A phenylalanine stood out in the modelled binding site on this DUF3055 family protein from Gracilibacillus, its nonpolar ring projecting from a helix rich in charged side chains. The binder was a nanobody. All structures and binding changes described here came from prediction, not experiment.

Target sequence: MEHNKPEYLLDNNEESSTRFISFKGDTERFDLAIISSKSLKNDFLVMDLNSNKYSKVNAATIDKANYLEHAFQYNEMEAEDFRFYVRPLLNEN

Starting nanobody: QVQLVESGGGSVQAGGSLRLSCVASGDILSIYTLGWFRQAPGKEREGVAALRVSTGTTYYADSVKGRFTVSLDNAKNTVYLQMNSLKPEDTALYYCAAKAYLYDSSGRLYAKKYWGQGTQVTVSA

Residues were numbered sequentially along each chain, without an antibody scheme. The phenylalanine was target Phe84, which formed a largely nonpolar patch with Tyr85 and Pro88, near the acidic Asp26, Glu76, Glu80 and Asp81. The nanobody's third binding loop, CDR3, covered the patch, while CDR1 and CDR2 met target Glu80 and the framework reached target Lys24 and Asp26. A script chose edits and applied them to the working design, the best up to that point.

## Design 1: position 52

R52T, in CDR2, was computed to be unfavorable, and the starting nanobody remained the working design. The arginine had formed salt bridges with target Asp63 and Glu80. The shorter, neutral threonine only grazed Glu80, and binder Tyr59 also lost its hydrogen bond to that residue. These losses apparently outweighed any relief from repulsion by target Arg83 and Arg87.

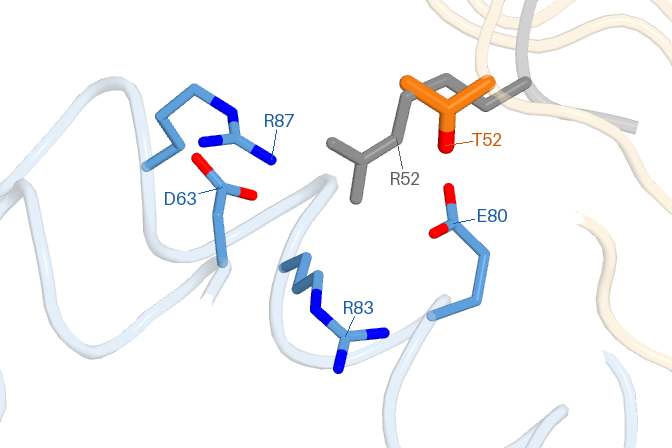
R52T, with the old side chain gray, the new one orange, and target Asp63, Glu80, Arg83 and Arg87 blue. These views use one predicted model apiece and draw its polar contacts as dashes; some don't hold up in repeat predictions, and the text doesn't count them.

## Design 2: positions 32 and 101

Y32Q/Y101F gave a predicted loss and was dropped. In CDR1, Tyr32 had hydrogen-bonded to target Glu80 and Arg87; in CDR3, Tyr101 had bonded to the target backbone at Arg83 and Phe84. The edits removed a ring from the first and a hydroxyl from the second, but the variant could not be placed reliably, and either might have mattered.

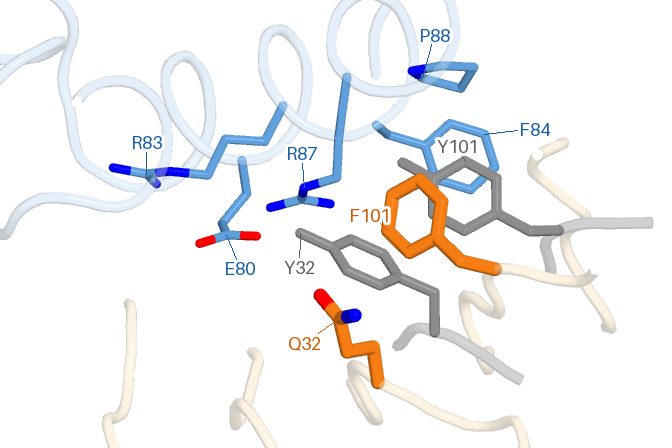
Y32Q/Y101F beside target Glu80, Arg83, Phe84, Arg87 and Pro88.

## Design 3: positions 58 and 59

The CDR2 variant T58L/Y59E was expected to be a much weaker binder and was discarded. Binder Thr58 had made little contact, whereas Tyr59 had rested on target Glu76 and Glu80, hydrogen-bonding to the latter. The new binding geometry was uncertain, but a carboxylate among those acids would plausibly be repelled.

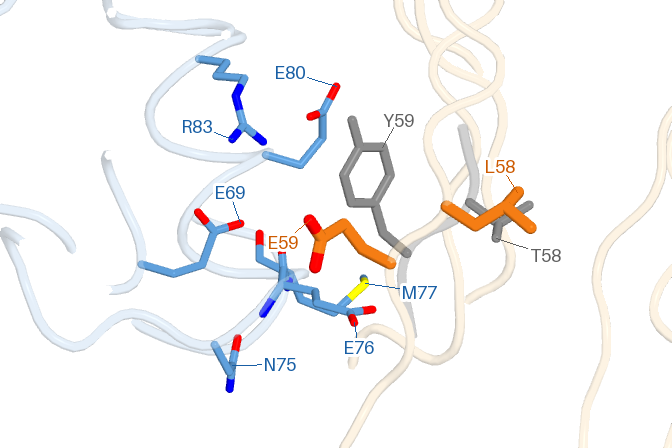
T58L/Y59E laid onto the earlier pose, near target Glu76, Met77 and Glu80.

## Design 4: positions 101 and 112

The predicted effect of Y101W/K112Y, both in CDR3, was strongly negative, so neither edit was kept. Binder Tyr101 had lain against target Phe84 and Pro88, while binder Lys112 only brushed Phe84. Both edits added aromatic bulk, but without a dependable model of the complex, the contacts did not reveal the cause.

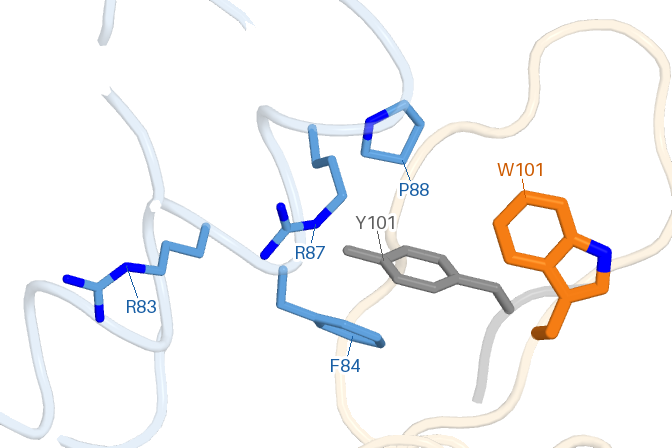
Y101W superimposed on the earlier pose, with target Arg83, Phe84, Arg87 and Pro88.

## Design 5: position 113

K113I brought a predicted gain and entered the working design. The CDR3 lysine had paired with target Asp26 and leaned on Tyr85; isoleucine settled against Phe84 instead. Framework Tyr60 and Lys65 lost their polar links to target Glu76, and binder Tyr32 stopped packing against target Arg87. A good fit between isoleucine and the phenyl ring may have more than repaid these losses.

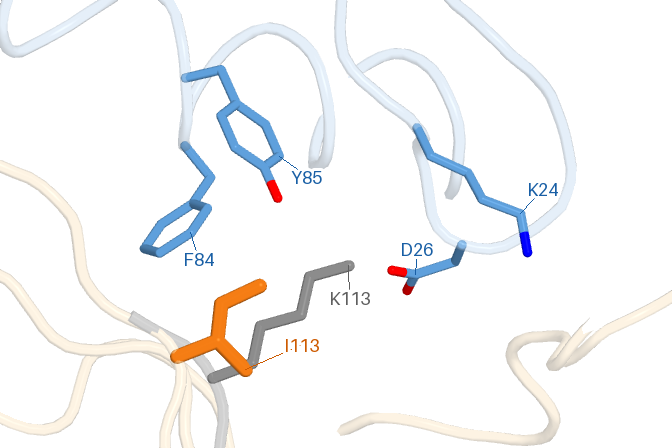
K113I among target Lys24, Asp26, Phe84 and Tyr85.

## Design 6: position 54

S54D was predicted to be harmless, but offered no advantage and was not retained. Neither serine nor aspartate at this CDR2 position made lasting contact with the target, which probably explained why the charge was tolerated. Binder Tyr32 regained its packing against target Arg87, with no evident benefit.

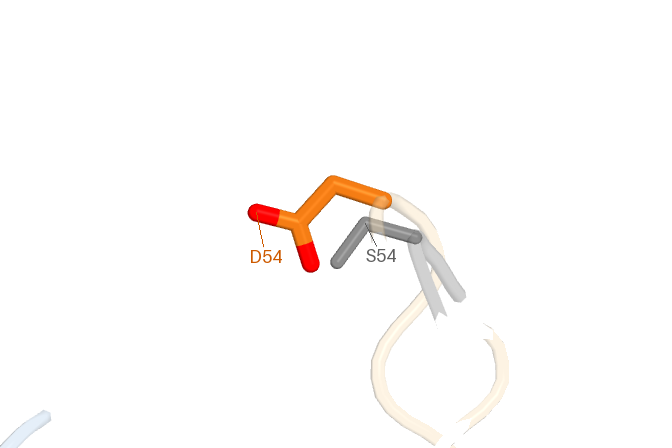
S54D, with no target residue close enough to draw.

## Design 7: positions 29 and 101

L29S/Y101W was computed to be favorable, and both edits were carried forward. Position 29, in CDR1, had no stable contact before or after. Binder Trp101 kept the tyrosine's packing against target Phe84, Arg87 and Pro88 and its hydrogen bond to the Phe84 backbone, but lost the bonds to Arg83 and Arg87. Binder Ala111 gained contact with target Tyr85, and binder Arg52 no longer lay near target Arg87.

The broader indole may have covered the patch better, although its contribution was not isolated. Its acceptance here cast suspicion on K112Y in design 4, though the background differed.

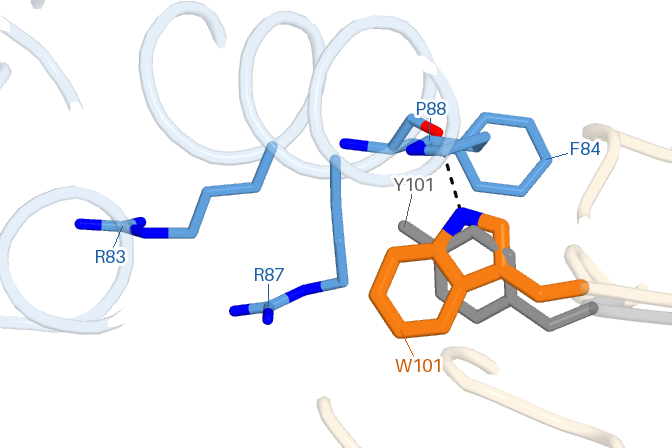
Y101W alongside target Arg83, Phe84, Arg87 and Pro88.

## Design 8: position 110

A large predicted loss ruled out Y110R. This CDR3 tyrosine had only skimmed target Pro88, and the variant had no trustworthy placement, so the contacts left the result unexplained. The ring may have supported the loop's own shape.

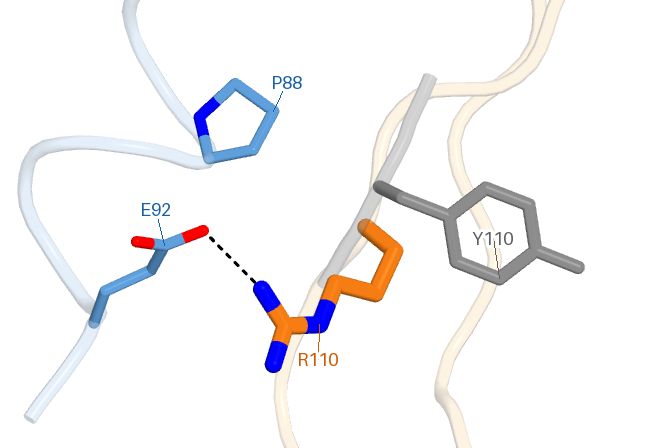
Y110R near target Pro88 and Glu92.

## Design 9: positions 33 and 59

T33A/Y59N was predicted to be very harmful and was set aside. Thr33, in CDR1, had no persistent target contact, while binder Tyr59 had spanned target Glu76 and Glu80. Asparagine was probably too small to do the same, but the complex was poorly defined and T33A could have contributed.

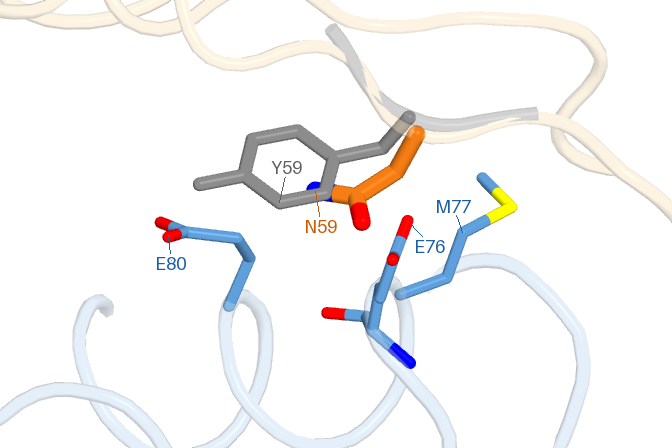
Y59N laid onto the earlier pose, beside target Glu76, Met77 and Glu80.

## Design 10: positions 33 and 52

With T33P/R52K, the nanobody was expected to be a far weaker binder, and the working design stood. No reliable arrangement emerged. Lysine preserved the charge of binder Arg52, but perhaps not the geometry of its salt bridge to target Glu80; proline might also have distorted CDR1.

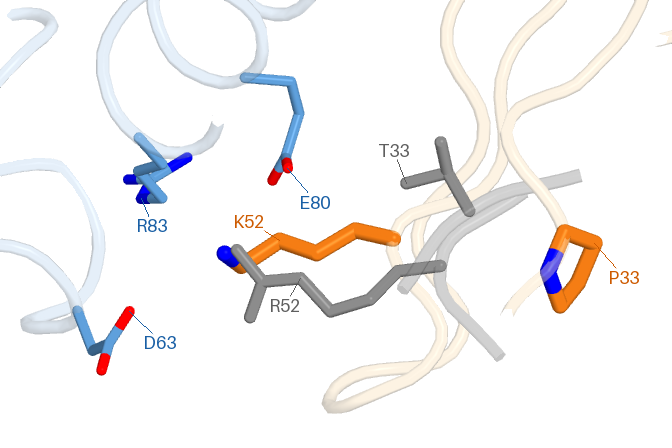
T33P/R52K overlaid on the earlier pose, with target Asp63, Glu80 and Arg83.

## Design 11: positions 33 and 111

T33S/A111T was computed to be highly unfavorable and was rejected. Binder position 33 still lacked a steady partner, and Thr111 in CDR3 met target Phe84 and Tyr85 as alanine had, so the contacts gave no explanation. A polar, branched side chain may have suited those rings poorly, or binder Thr33 may have had a structural role.

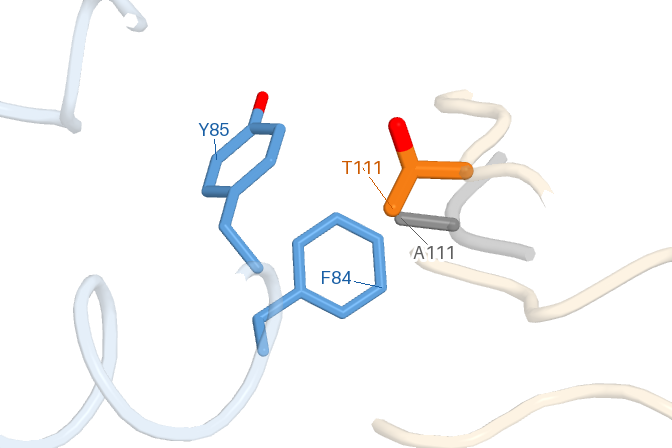
A111T beside target Phe84 and Tyr85.

## Design 12: position 113

For I113L the predicted effect was sharply negative, so isoleucine stayed. It had rested on target Phe84, whereas the leucine variant could not be positioned with confidence. Because the two side chains are isomers that differ in branching, shape appeared to matter here beyond hydrophobicity alone.

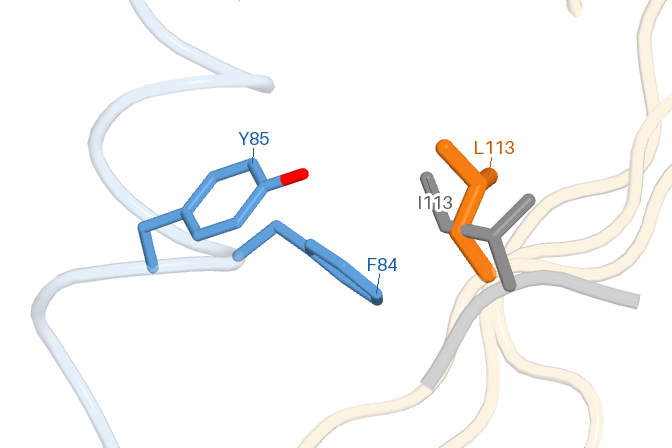
I113L with target Phe84 and Tyr85.

## Design 13: position 111

A111P was predicted to be helpful and joined the working design. Proline touched target Phe84 and Tyr85 just as alanine had, so no new partner accounted for the gain. Its compact, nonpolar ring may have nestled better against the aromatic faces, or restrained CDR3 in a suitable conformation.

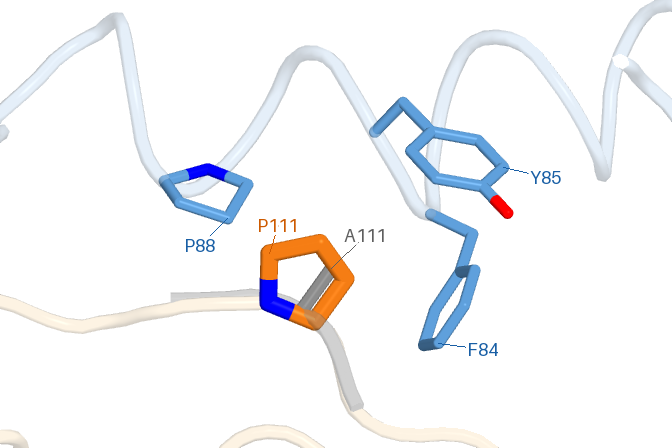
A111P with target Phe84, Tyr85 and Pro88.

## Design 14: positions 59 and 101

Y59K/W101D produced a large predicted loss and went no further. Binder Tyr59 had covered target Glu76, Met77 and Glu80, and binder Trp101 had covered target Phe84, Arg87 and Pro88. Exchanging both rings for charged side chains presumably removed much of that packing, although the new contacts could not be established.

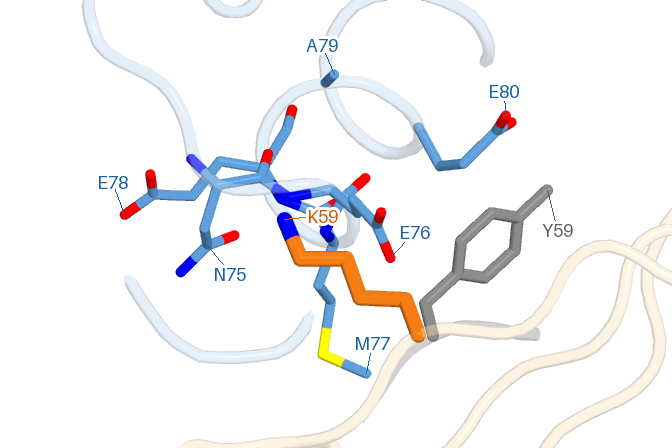
Y59K placed on the earlier pose, near target Glu76, Met77 and Glu80.

## Design 15: positions 59 and 112

Y59K/K112G was computed to be strongly unfavorable and was not adopted. Its orientation on the target was uncertain. Lysine at binder position 59 complemented target Glu76 and Glu80 in charge, but lacked tyrosine's flat surface. Glycine at binder position 112, where contact with target Phe84 had been marginal, could also have loosened CDR3.

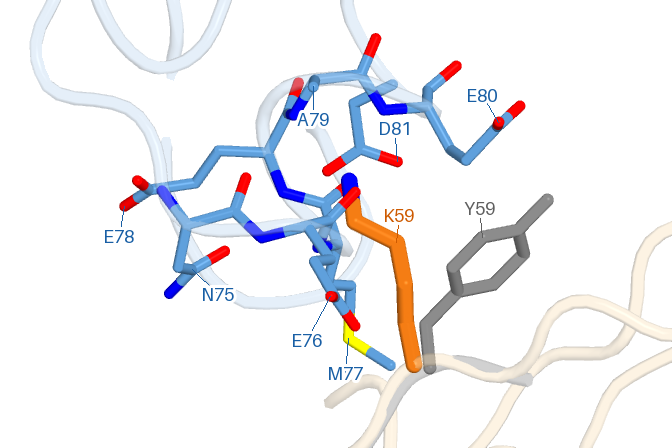
Y59K laid onto the earlier pose, with target residues Asn75 through Asp81.

## Design 16: positions 32 and 59

Y32Q/Y59R was expected to be a much weaker binder, leaving the working design unchanged. Both tyrosines had hydrogen-bonded to target Glu80; the glutamine scarcely reached it, and the arginine lay against target Asn75 and Met77. The nanobody shifted, so that its Arg52 paired with target Glu76 and its Ala50 met target Asp26, while framework Phe37 and Gly47 lost their hold on Asp26. The tyrosines may together have helped keep the interface in register.

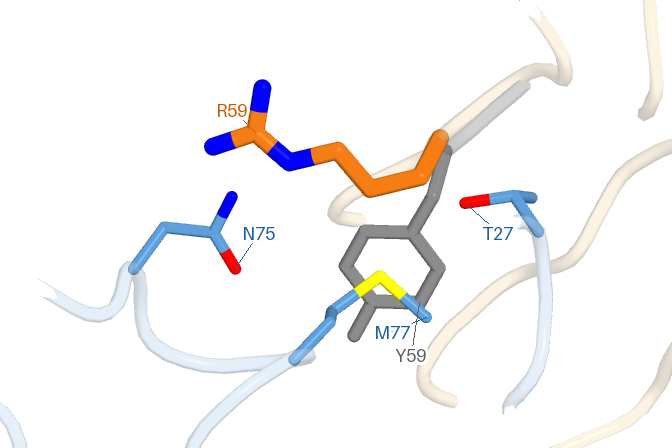
Y59R with the old binder laid onto the new pose, near target Thr27, Asn75 and Met77.

## Design 17: positions 50 and 99

A50H/K99G was predicted to be severely harmful and was dropped. Lys99, in CDR3, had formed salt bridges with target Asp26 and Asp81 while lying against Phe84, a dual role that glycine could not fill. In CDR2, histidine added bulk where alanine had just grazed target Met77. Either edit could have been responsible, and the complex was too uncertain to tell.

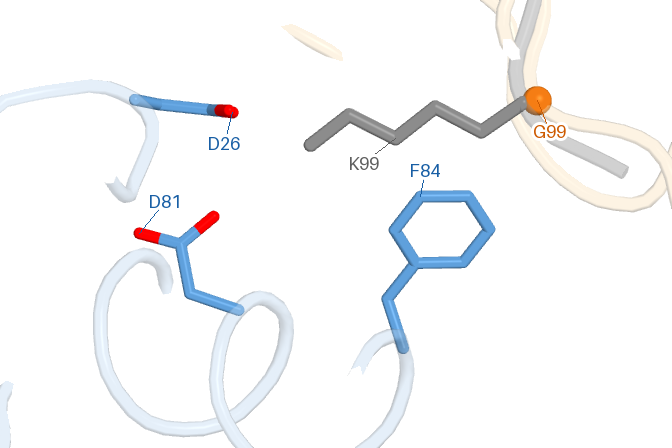
K99G superimposed on the earlier pose, with target Asp26, Asp81 and Phe84.

## Design 18: positions 57 and 58

The predicted effect of T57S/T58A was positive, and both CDR2 edits were kept. Before and after, binder position 57 had no stable contact and position 58 only brushed target Glu76. Binder Tyr59 even lost its hydrogen bond to target Glu80, so the contacts did not explain the gain.

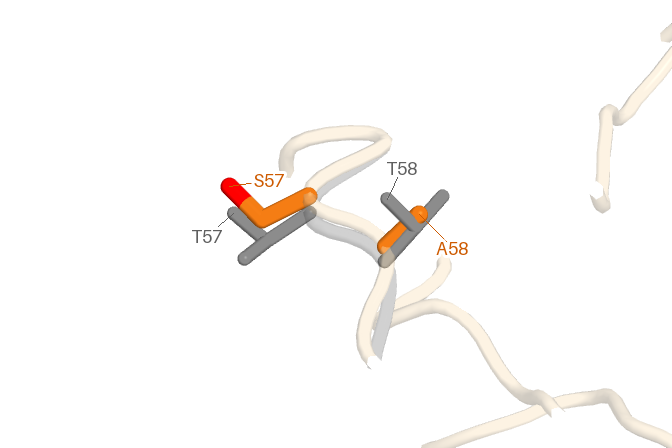
T57S/T58A, with no target residue near enough to show.

## The final design and its site

Design 18 was the best overall. It carried L29S/T57S/T58A/Y101W/A111P/K113I and was expected to be a far stronger binder than the starting nanobody, with a confidently modelled interface.

Final sequence: QVQLVESGGGSVQAGGSLRLSCVASGDISSIYTLGWFRQAPGKEREGVAALRVSTGSAYYADSVKGRFTVSLDNAKNTVYLQMNSLKPEDTALYYCAAKAWLYDSSGRLYPKIYWGQGTQVTVSA

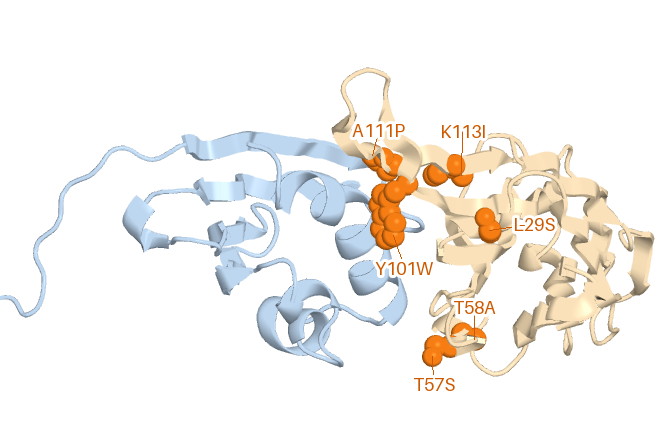
The whole final complex, with the target pale blue, the binder pale orange and the side chains that differ from the start as orange spheres.

The predictions favored a closely fitted nonpolar cover for target Phe84, Tyr85 and Pro88, supplied by binder Trp101, Leu109, Pro111 and Ile113. Of these, only proline and isoleucine were shown to help through single edits. Polar partners surrounded that cover: Lys99 for target Asp26 and Asp81, Arg52 and Tyr32 for target Glu80, and framework Glu44 and the Gly47 backbone for target Lys24 and Asp26, respectively. Binder Tyr59 laid its ring across target Met77 and Glu80, and its hydrogen bond appeared dispensable.

On the binder, the predictions argued against threonine at 52, arginine at 110 and even leucine at 113. Every design that replaced Tyr32, Thr33, Tyr59, Lys99 or Lys112 also fared worse, although always alongside a second edit. Overall, they favored keeping the aromatic residues and the salt bridges to target Glu80 and Asp81, and refining side-chain shape around target Phe84.